# Reading the interface of a minibinder against a DUF985 protein

The target, a DUF985 domain-containing protein from Gammaproteobacteria: MFQLTAQGAADCLLTAVIAGAVAVTPTPAKAREDAATAPTAEQVVEQLGLEAHIEGGFFKRTYAADRHPTVATAQGERLLMSSIFYLLTGQSPVGHFHRNRSDIVHYFHLGDPVTYYLLQPDGSLRTVVMGGDLMAGQQLQLTVPGGVWKASRLLEGPHGYGLISEAVSPGFDYADMMLAERRDLQAQYPEHRDLIRELTRARDSVGGTHAQ

The starting design, a 70-residue helical minibinder: RRRDDDDDDDDDDEEEDLEELYKFFKNMYAKSKNDEEFLKKFNQMLHLFTDDEIKYLRKRLERLMRRRRR

Here is the predicted structure of the unmutated complex.
Amino acid sequence: MFQLTAQGAADCLLTAVIAGAVAVTPTPAKAREDAATAPTAEQVVEQLGLEAHIEGGFFKRTYAADRHPTVATAQGERLLMSSIFYLLTGQSPVGHFHRNRSDIVHYFHLGDPVTYYLLQPDGSLRTVVMGGDLMAGQQLQLTVPGGVWKASRLLEGPHGYGLISEAVSPGFDYADMMLAERRDLQAQYPEHRDLIRELTRARDSVGGTHAQ
Amino acid sequence: RRRDDDDDDDDDDEEEDLEELYKFFKNMYAKSKNDEEFLKKFNQMLHLFTDDEIKYLRKRLERLMRRRRR
Repeated sequence: MFQLTAQGAADCLLTAVIAGAVAVTPTPAKAREDAATAPTAEQVVEQLGLEAHIEGGFFKRTYAADRHPTVATAQGERLLMSSIFYLLTGQSPVGHFHRNRSDIVHYFHLGDPVTYYLLQPDGSLRTVVMGGDLMAGQQLQLTVPGGVWKASRLLEGPHGYGLISEAVSPGFDYADMMLAERRDLQAQYPEHRDLIRELTRARDSVGGTHAQ
Repeated sequence: RRRDDDDDDDDDDEEEDLEELYKFFKNMYAKSKNDEEFLKKFNQMLHLFTDDEIKYLRKRLERLMRRRRR
């Protein structure tokens, strides 16, 4: 008689343990709620203390490896590494083509995906989408070697921003950075002229050169 | 060459880009302790810009710096 009751009690305990494990599984409604409660671009800028960057977007230096000896480079002494936050927004959605002598590793954090455009030394274009959708093949990390031209663009999405970190080695210095001049870059990469026009400032087309 | 060609959409893009460039240095200037600290940073970055951009920035920033010294 009592065996059925004991079996039922054991089933209840087993069911409670299984139900507890299932209860920790997030639901689709929870995932949508988390996206809907994400901070705004303005809140991200304020909370992280971000500032406008010369290439476009916003940044803040987060680490400088000043507890280690510097390294010598052809352009002077540098820290071993530094890092930043980097943010693209709807109002500033383009990191314009630039080149650094240092290697840079990019880390996607949150927000909408960011497309990276890399102009390779062999003349080819490499395109990488950074983002959190691993099943769609988006990348969480991207390494750009020194000397590669790099630009980025925010993909449209529900957040209206994309947040990245960059680790830079040797540590960042403006002396190591070059901003693309549109005509020069188009001459080097003639198959990508339209993309380059979109991802460079109108520096070489200022007033149509007002060819007076 | 006609003047009408010189008034095309390119002027708007150029002015937007130059204004963004000026805004970057205006913010840097506002955060600098004094003109000497700002100019040291600005001069270290000149290789990033064309001669025309440098000429534009010097003109705008000189006006800004005069106002603060007033």

The target site has three main parts: a stretch running from strand into loop at Glu51–Ile54, a largely hydrophobic patch at Tyr174–Leu179, and a polar loop at Arg201–His210. In the starting design, the binder's first helix reaches the Glu51 stretch and the polar loop, its second meets the hydrophobic patch, and its third touches target Arg203.

All structures and binding changes here are computed predictions, not experimental observations. Every substitution is in the binder, and each variant is built on and compared with the running best.

## p.Phe49Val

The sequence containing p.Phe49Val is predicted to bind about as tightly as the starting design, which remains the running best.

Binder Phe49, in the loop after the second helix, only grazes target Ile54, Leu179 and Arg203, and valine keeps just the brush with Arg203. The binder shifts: His47 and Leu48 gain packing against target Tyr174, Leu48 also reaches target Ile54, and Lys31 loses its salt bridge to target Glu51. These changes may roughly cancel.

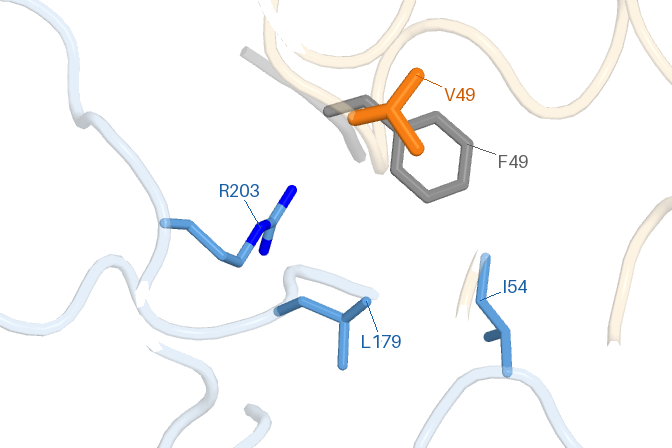
The p.Phe49Val substitution near target Ile54, Leu179 and Arg203, with the old side chain gray, the new one orange and target residues blue. Each close-up shows one of several predicted models, with close polar atoms joined by dashes; the text counts only contacts that most of the models share.

## p.Phe24Lys and p.Phe25Gln

I'd call p.Phe24Lys with p.Phe25Gln a loser for predicted binding, and the pair is dropped.

In the first helix, binder Phe24 packs against target His53 and Ile54, while Phe25 lightly touches Ile54. The variant has no reliable placement on the target. Putting polar side chains opposite an isoleucine plausibly costs hydrophobic burial, though the two substitutions cannot be judged separately.

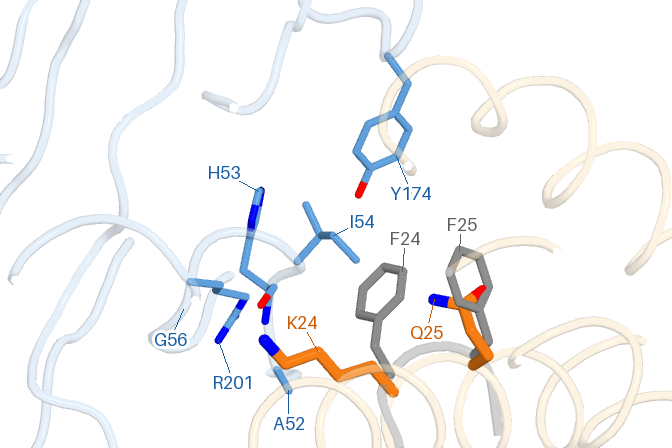
The p.Phe24Lys and p.Phe25Gln variant laid onto the earlier pose, near target Ala52, His53 and Ile54.

## p.Asp17Asn and p.Phe49Leu

Note: p.Asp17Asn with p.Phe49Leu is expected to strengthen the complex. This variant becomes the running best.

Binder Asn17, in the first helix, does what aspartate did, lying against target Arg201 and hydrogen bonding to the backbone of Ala202. Evidently that contact needs no negative charge. Binder Leu49 only skims target Arg203, but the pose moves, bringing binder Phe25 onto target Ile54 and binder Leu48 onto target Tyr174. The improved hydrophobic fit may explain the gain, although neither substitution can claim it alone.

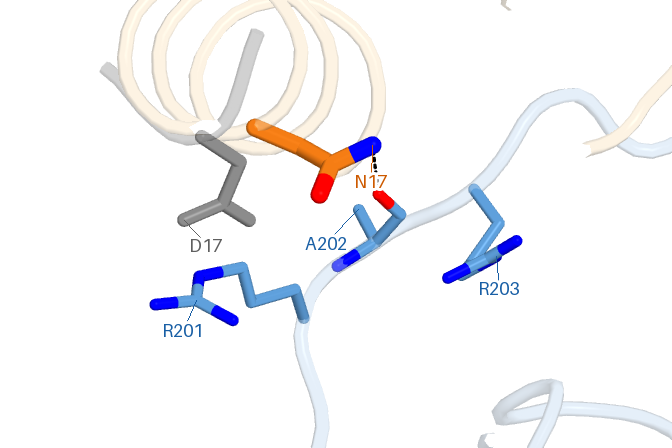
The p.Asp17Asn substitution beside target Arg201, Ala202 and Arg203.

## p.Glu53Pro

For p.Glu53Pro, the computed call is far worse, so glutamate stays.

Binder Glu53, in the third helix, forms a salt bridge with target Arg203. With proline, the model finds no convincing complex. Proline removes the charge and the backbone amide hydrogen while restricting the chain's geometry, so both the lost ion pair and a disturbed helix could contribute.

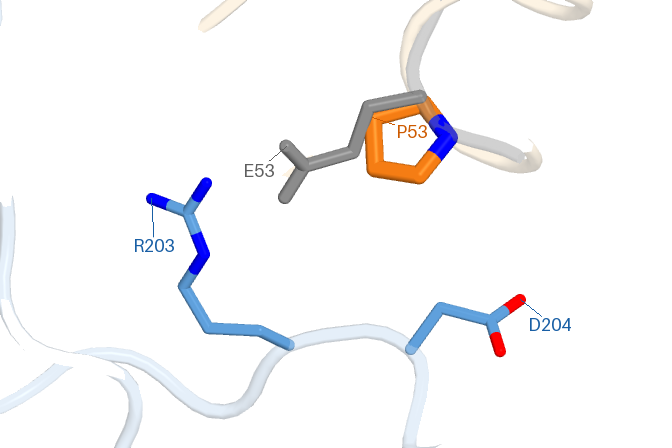
The p.Glu53Pro variant laid onto the earlier pose, near target Arg203 and Asp204.

## p.His47Leu and p.Leu48Ala

The sequence containing p.His47Leu and p.Leu48Ala is predicted to bind far more loosely and is set aside.

Both positions are in the second helix. Binder His47 hydrogen bonds to the backbone of target Tyr174 and Met177, and binder Leu48 rests on target Tyr174, Met177, Met178 and Leu179. The variant's position is uncertain. A leucine side chain cannot make histidine's hydrogen bonds, and alanine covers much less surface than leucine, so either loss could be responsible.

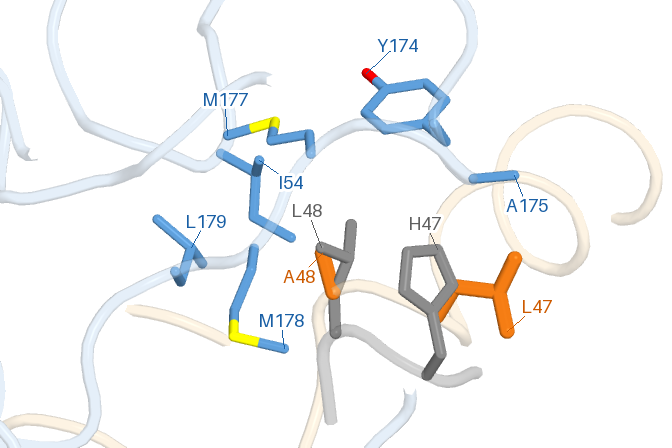
The p.His47Leu and p.Leu48Ala substitutions near target Tyr174, Ala175, Met177, Met178 and Leu179.

## p.Thr50Val

I'd call p.Thr50Val a heavy loser for modelled binding, and threonine is kept.

Binder Thr50 lies in the loop before the third helix, against target Arg203. Valine has nearly the same shape, yet gives no dependable binding pose. The packing contact alone does not explain this. Threonine's hydroxyl may suit the polar surroundings, or it may cap the helix that follows.

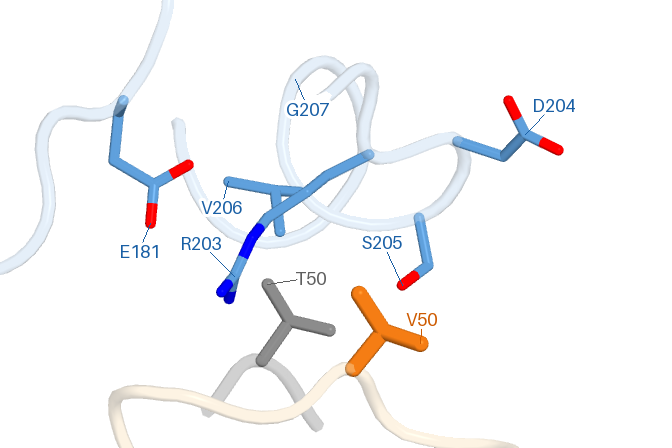
The p.Thr50Val substitution near target Glu181 and the loop from Arg203 to Gly207.

## p.Asp52Arg

Note: p.Asp52Arg is expected to leave the complex about as stable as before. The running best is unchanged.

Binder Asp52, in the third helix, has no persistent target contact, and arginine merely brushes target Gly208. Reversing the charge probably matters little because neither side chain finds a firm partner.

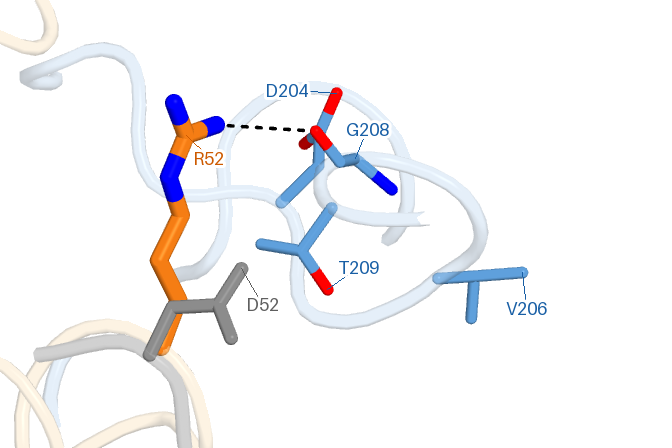
The p.Asp52Arg substitution near target Asp204, Val206, Gly208 and Thr209.

## p.Phe24His and p.Phe25Leu

For p.Phe24His with p.Phe25Leu, the predicted call is far worse, and neither is carried forward.

In the running best, binder Phe24 covers target Ala52, His53 and Ile54, with binder Phe25 also against Ile54. The variant cannot be placed with confidence. Histidine keeps a ring but is more polar, while leucine stays hydrophobic but changes shape. Either could spoil the fit here.

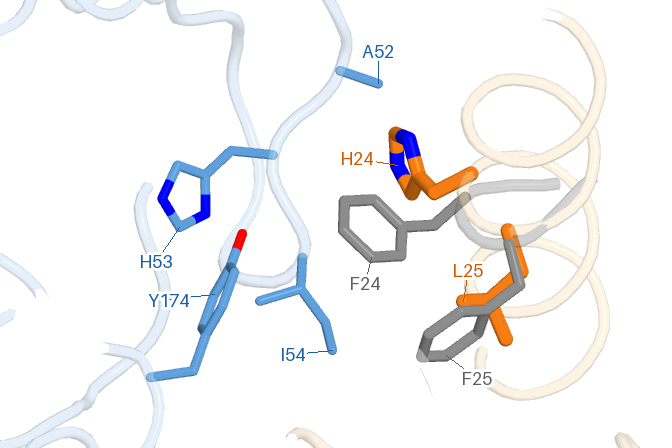
The p.Phe24His and p.Phe25Leu variant laid onto the earlier pose, near target Ala52, His53, Ile54 and Tyr174.

## p.Glu53Tyr

The sequence containing p.Glu53Tyr is modelled as binding more loosely, so glutamate again stays.

Tyrosine cannot reproduce binder Glu53's salt bridge to target Arg203, and no well-defined complex emerges. It is much easier to fit into a helix than proline, yet still does worse than glutamate. That suggests the acidic group itself matters, with proline's larger penalty perhaps coming from the backbone.

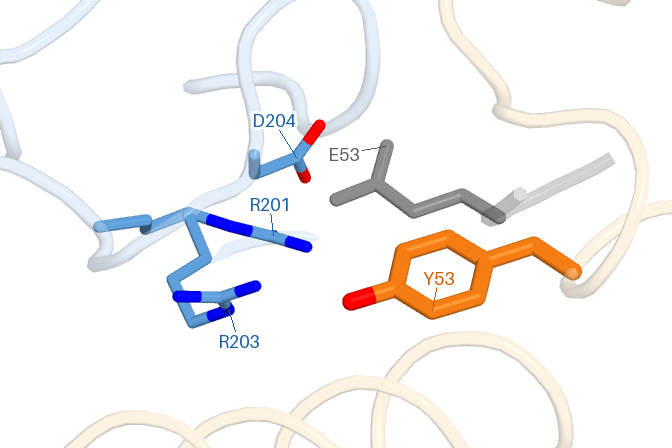
The p.Glu53Tyr substitution near target Arg201, Arg203 and Asp204.

## p.Arg3Trp

I'd call p.Arg3Trp neutral for predicted binding, and it is not adopted.

Binder position 3 is in the N-terminal loop, where neither arginine nor tryptophan makes lasting contact with the target. A large hydrophobic ring has little to offer without a surface to bury against.

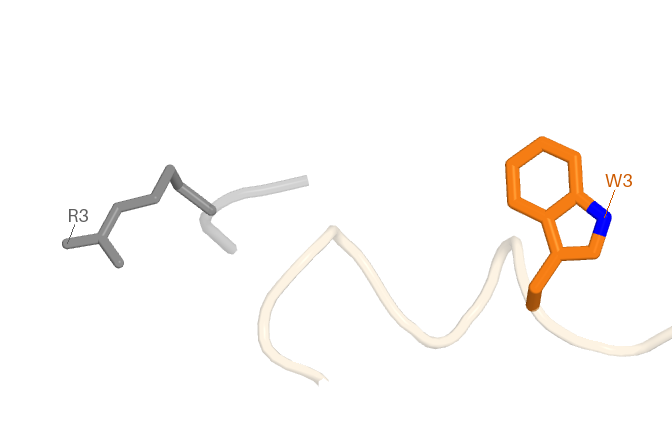
The p.Arg3Trp substitution, with the old binder laid onto the new pose and no target residue close enough to draw.

## p.Phe24Ile

Note: p.Phe24Ile is expected to strengthen the complex, making this the new running best.

Where binder Phe24 spans target Ala52, His53 and Ile54, isoleucine packs only against Ala52. The shorter reach does not itself explain an improvement. One possibility is that a compact hydrophobic side chain lets the first helix sit more comfortably than the bulky ring does.

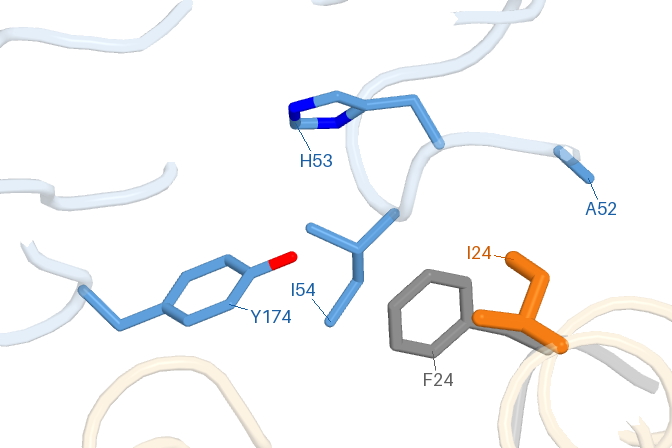
The p.Phe24Ile substitution beside target Ala52, His53, Ile54 and Tyr174.

## p.Asp51Tyr

For p.Asp51Tyr, the modelled call is far worse, and aspartate is retained.

Binder Asp51, at the start of the third helix, makes only a glancing contact with target His210, yet the tyrosine variant has no trustworthy pose. So slight a contact hardly accounts for the loss. The ring may crowd the target loop, or aspartate may help stabilize the helix's first turn.

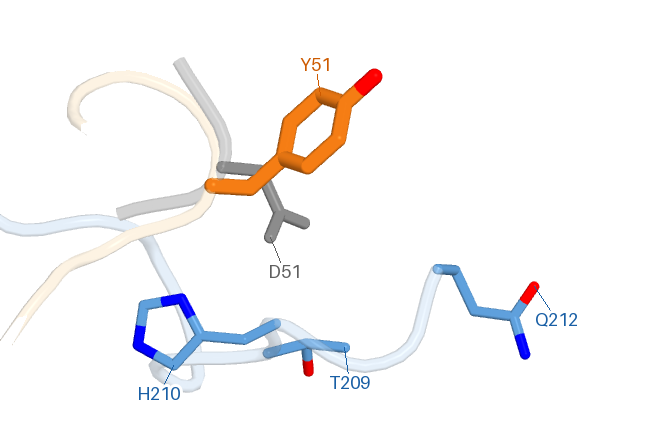
The p.Asp51Tyr variant laid onto the earlier pose, near target Thr209, His210 and Gln212.

## p.Leu18Phe and p.Leu48Arg

The sequence containing p.Leu18Phe and p.Leu48Arg is predicted to bind much more loosely and is discarded.

Binder Leu18, in the first helix, has no regular target partner, whereas binder Leu48 nestles among target Ile54, Tyr174, Met177, Met178 and Leu179. The model cannot settle on a placement for the variant. Burying a charge in that hydrophobic patch is the likelier problem, though Phe18 could also disturb the binder's own packing.

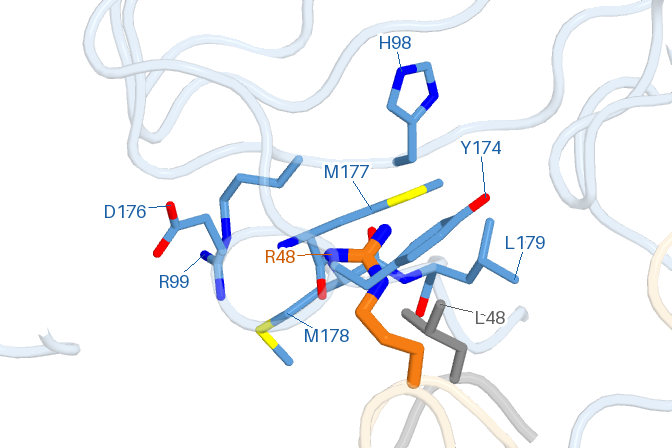
The p.Leu48Arg substitution laid onto the earlier pose, near target Tyr174, Asp176, Met177, Met178 and Leu179.

## p.Glu14Trp and p.Leu18Gln

I'd call p.Glu14Trp with p.Leu18Gln neutral for computed binding, so the running best stands.

Binder Glu14, in the first helix, lies against target Arg203, and tryptophan spreads along target Ala202–Ser205. Binder position 18 still has no steady contact. Binder Thr50 and Asp52 gain hydrogen bonds to the backbone of target Arg203 and Ser205, respectively, and binder Glu53 gains packing against Arg203. These additions bring no clear benefit, perhaps because water already satisfies this polar loop well.

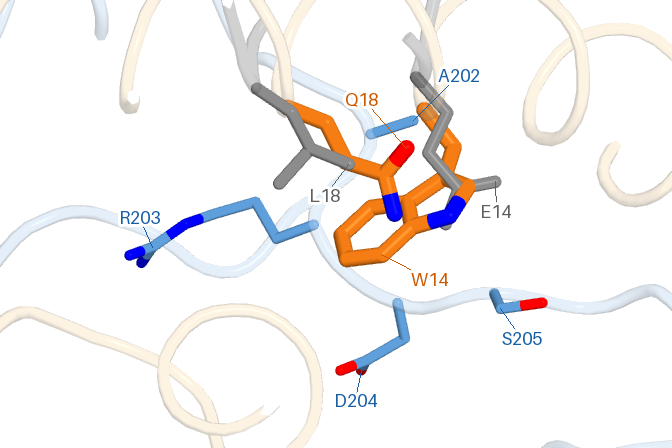
The p.Glu14Trp and p.Leu18Gln substitutions, with target Ala202, Arg203, Asp204 and Ser205.

## p.Ile24Phe and p.Leu49Val

Note: p.Ile24Phe with p.Leu49Val is expected to weaken the complex greatly. Binder Ile24 and Leu49 stay.

The restored Phe24 trades isoleucine's contact with target Ala52 for His53, Ile54 and Tyr174. At binder position 49, a light touch on target Ile54 gives way to one on Arg203. The pose changes, and binder Asn27 gains a hydrogen bond to target Glu51. Undoing the helpful p.Phe24Ile probably explains part of the loss. Valine was neutral against Phe49 in the starting design, but it may be a poorer fit than leucine here.

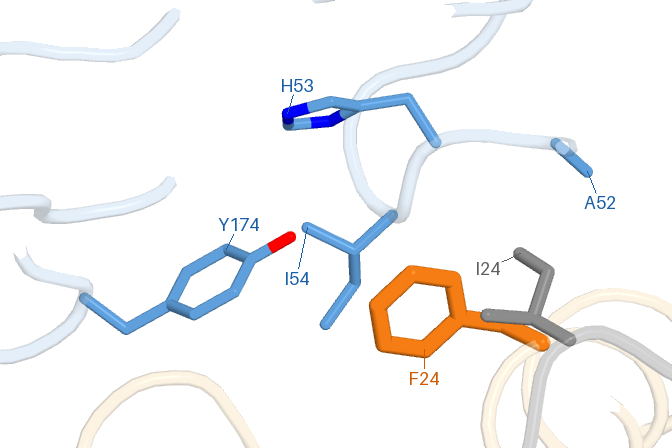
The p.Ile24Phe substitution beside target Ala52, His53, Ile54 and Tyr174.

## p.Lys31Met

For p.Lys31Met, the predicted call is far better, and the variant takes over as the running best.

Binder Lys31, in the first helix, both packs against target Glu51 and forms a salt bridge with it. Methionine keeps only the packing. Nearby, binder Asn27 now meets target Ala52 and hydrogen bonds to its backbone, and binder Met28 reaches target His53, while binder Leu21 leaves target Ile54. Salt bridges carry a desolvation cost, and giving this one up may let the helix lie more snugly along the strand.

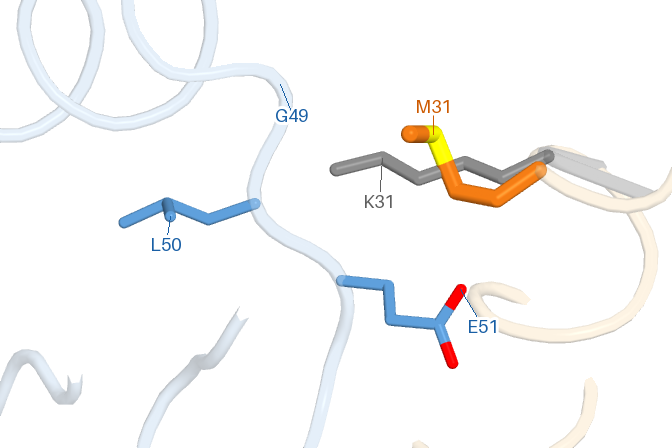
The p.Lys31Met substitution near target Gly49, Leu50 and Glu51, with the old binder laid onto the new pose.

## p.Leu46Ser

The sequence containing p.Leu46Ser is predicted to bind with much the same tightness, and leucine is left in place.

Although binder position 46 lies between interface residues in the second helix, neither leucine nor serine consistently touches the target. Neighbors along a helix point in different directions, which probably explains the tolerance.

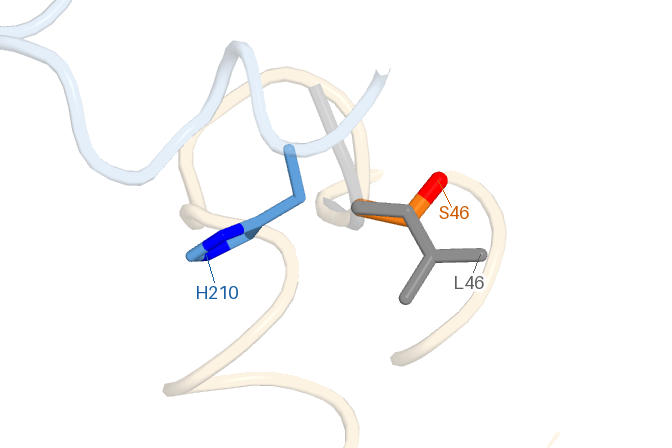
The p.Leu46Ser substitution, with target His210.

## p.Glu14Ile

I'd call p.Glu14Ile neutral for predicted binding, and it is not carried forward.

In the running best, binder Glu14 rests against target Ala202. Isoleucine extends this to Arg203, which binder Thr50 now also contacts. As with the tryptophan variant, extra hydrophobic contact along this polar loop seems to earn little.

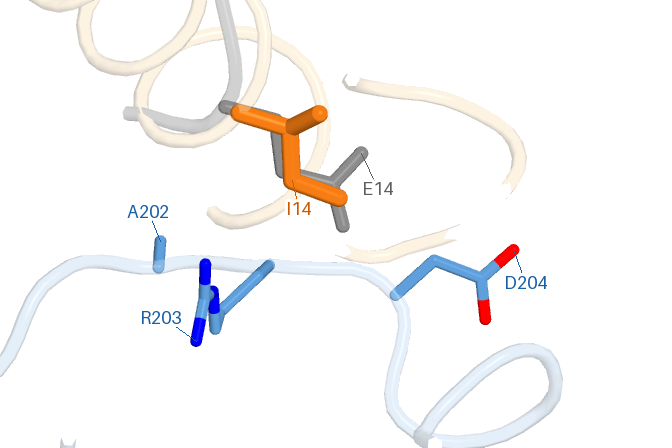
The p.Glu14Ile substitution beside target Ala202, Arg203 and Asp204.

## The best design and what the target wants

The best design overall carries p.Asp17Asn, p.Phe24Ile, p.Lys31Met and p.Phe49Leu. It is predicted to bind far better than the starting design, with a confidently modelled interface.

Its sequence: RRRDDDDDDDDDDEEENLEELYKIFKNMYAMSKNDEEFLKKFNQMLHLLTDDEIKYLRKRLERLMRRRRR

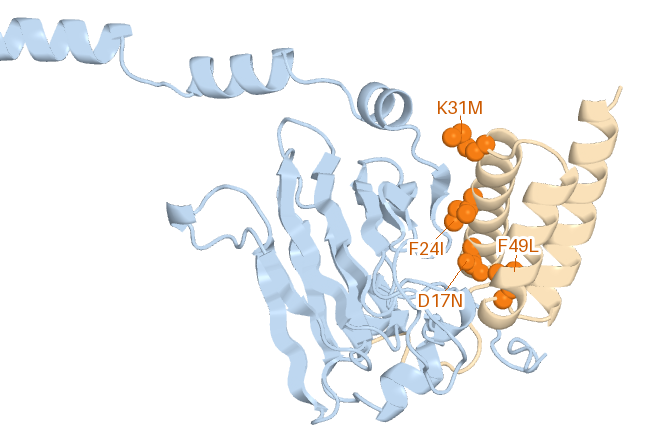
The whole final complex, with the target pale blue, the binder pale orange and side chains that differ from the start as orange spheres.

Along target Glu51–Ile54, the predictions favor well-fitted hydrophobic side chains. The clearest single-substitution evidence is for isoleucine over phenylalanine at binder position 24 and methionine over lysine at 31. Binder Phe25, Met28, Met45 and Leu49 gather around target Ile54, and binder Asn27 hydrogen bonds to the target backbone. Target Glu51 still has a salt-bridge partner in the final model, binder Lys41.

At target Tyr174–Leu179, they favor keeping binder His47 for backbone hydrogen bonds and Leu48 for hydrophobic packing, although both were changed only in double variants. At the polar loop, they favor an acidic binder residue at 53 facing target Arg203, supported by binder Thr50 and Asp51, with binder Asn17 meeting the backbone of target Ala202.

The changes to avoid, on these predictions, are shrinking or charging binder position 48, making the 24–25 pair more polar, and replacing the polar side chains at 50, 51 or 53 with hydrophobic or aromatic ones. Binder positions 3, 14, 46 and 52 tolerate the substitutions tried but gain nothing clear from them. Above all, the predictions favor a good fit over sheer extent of contact.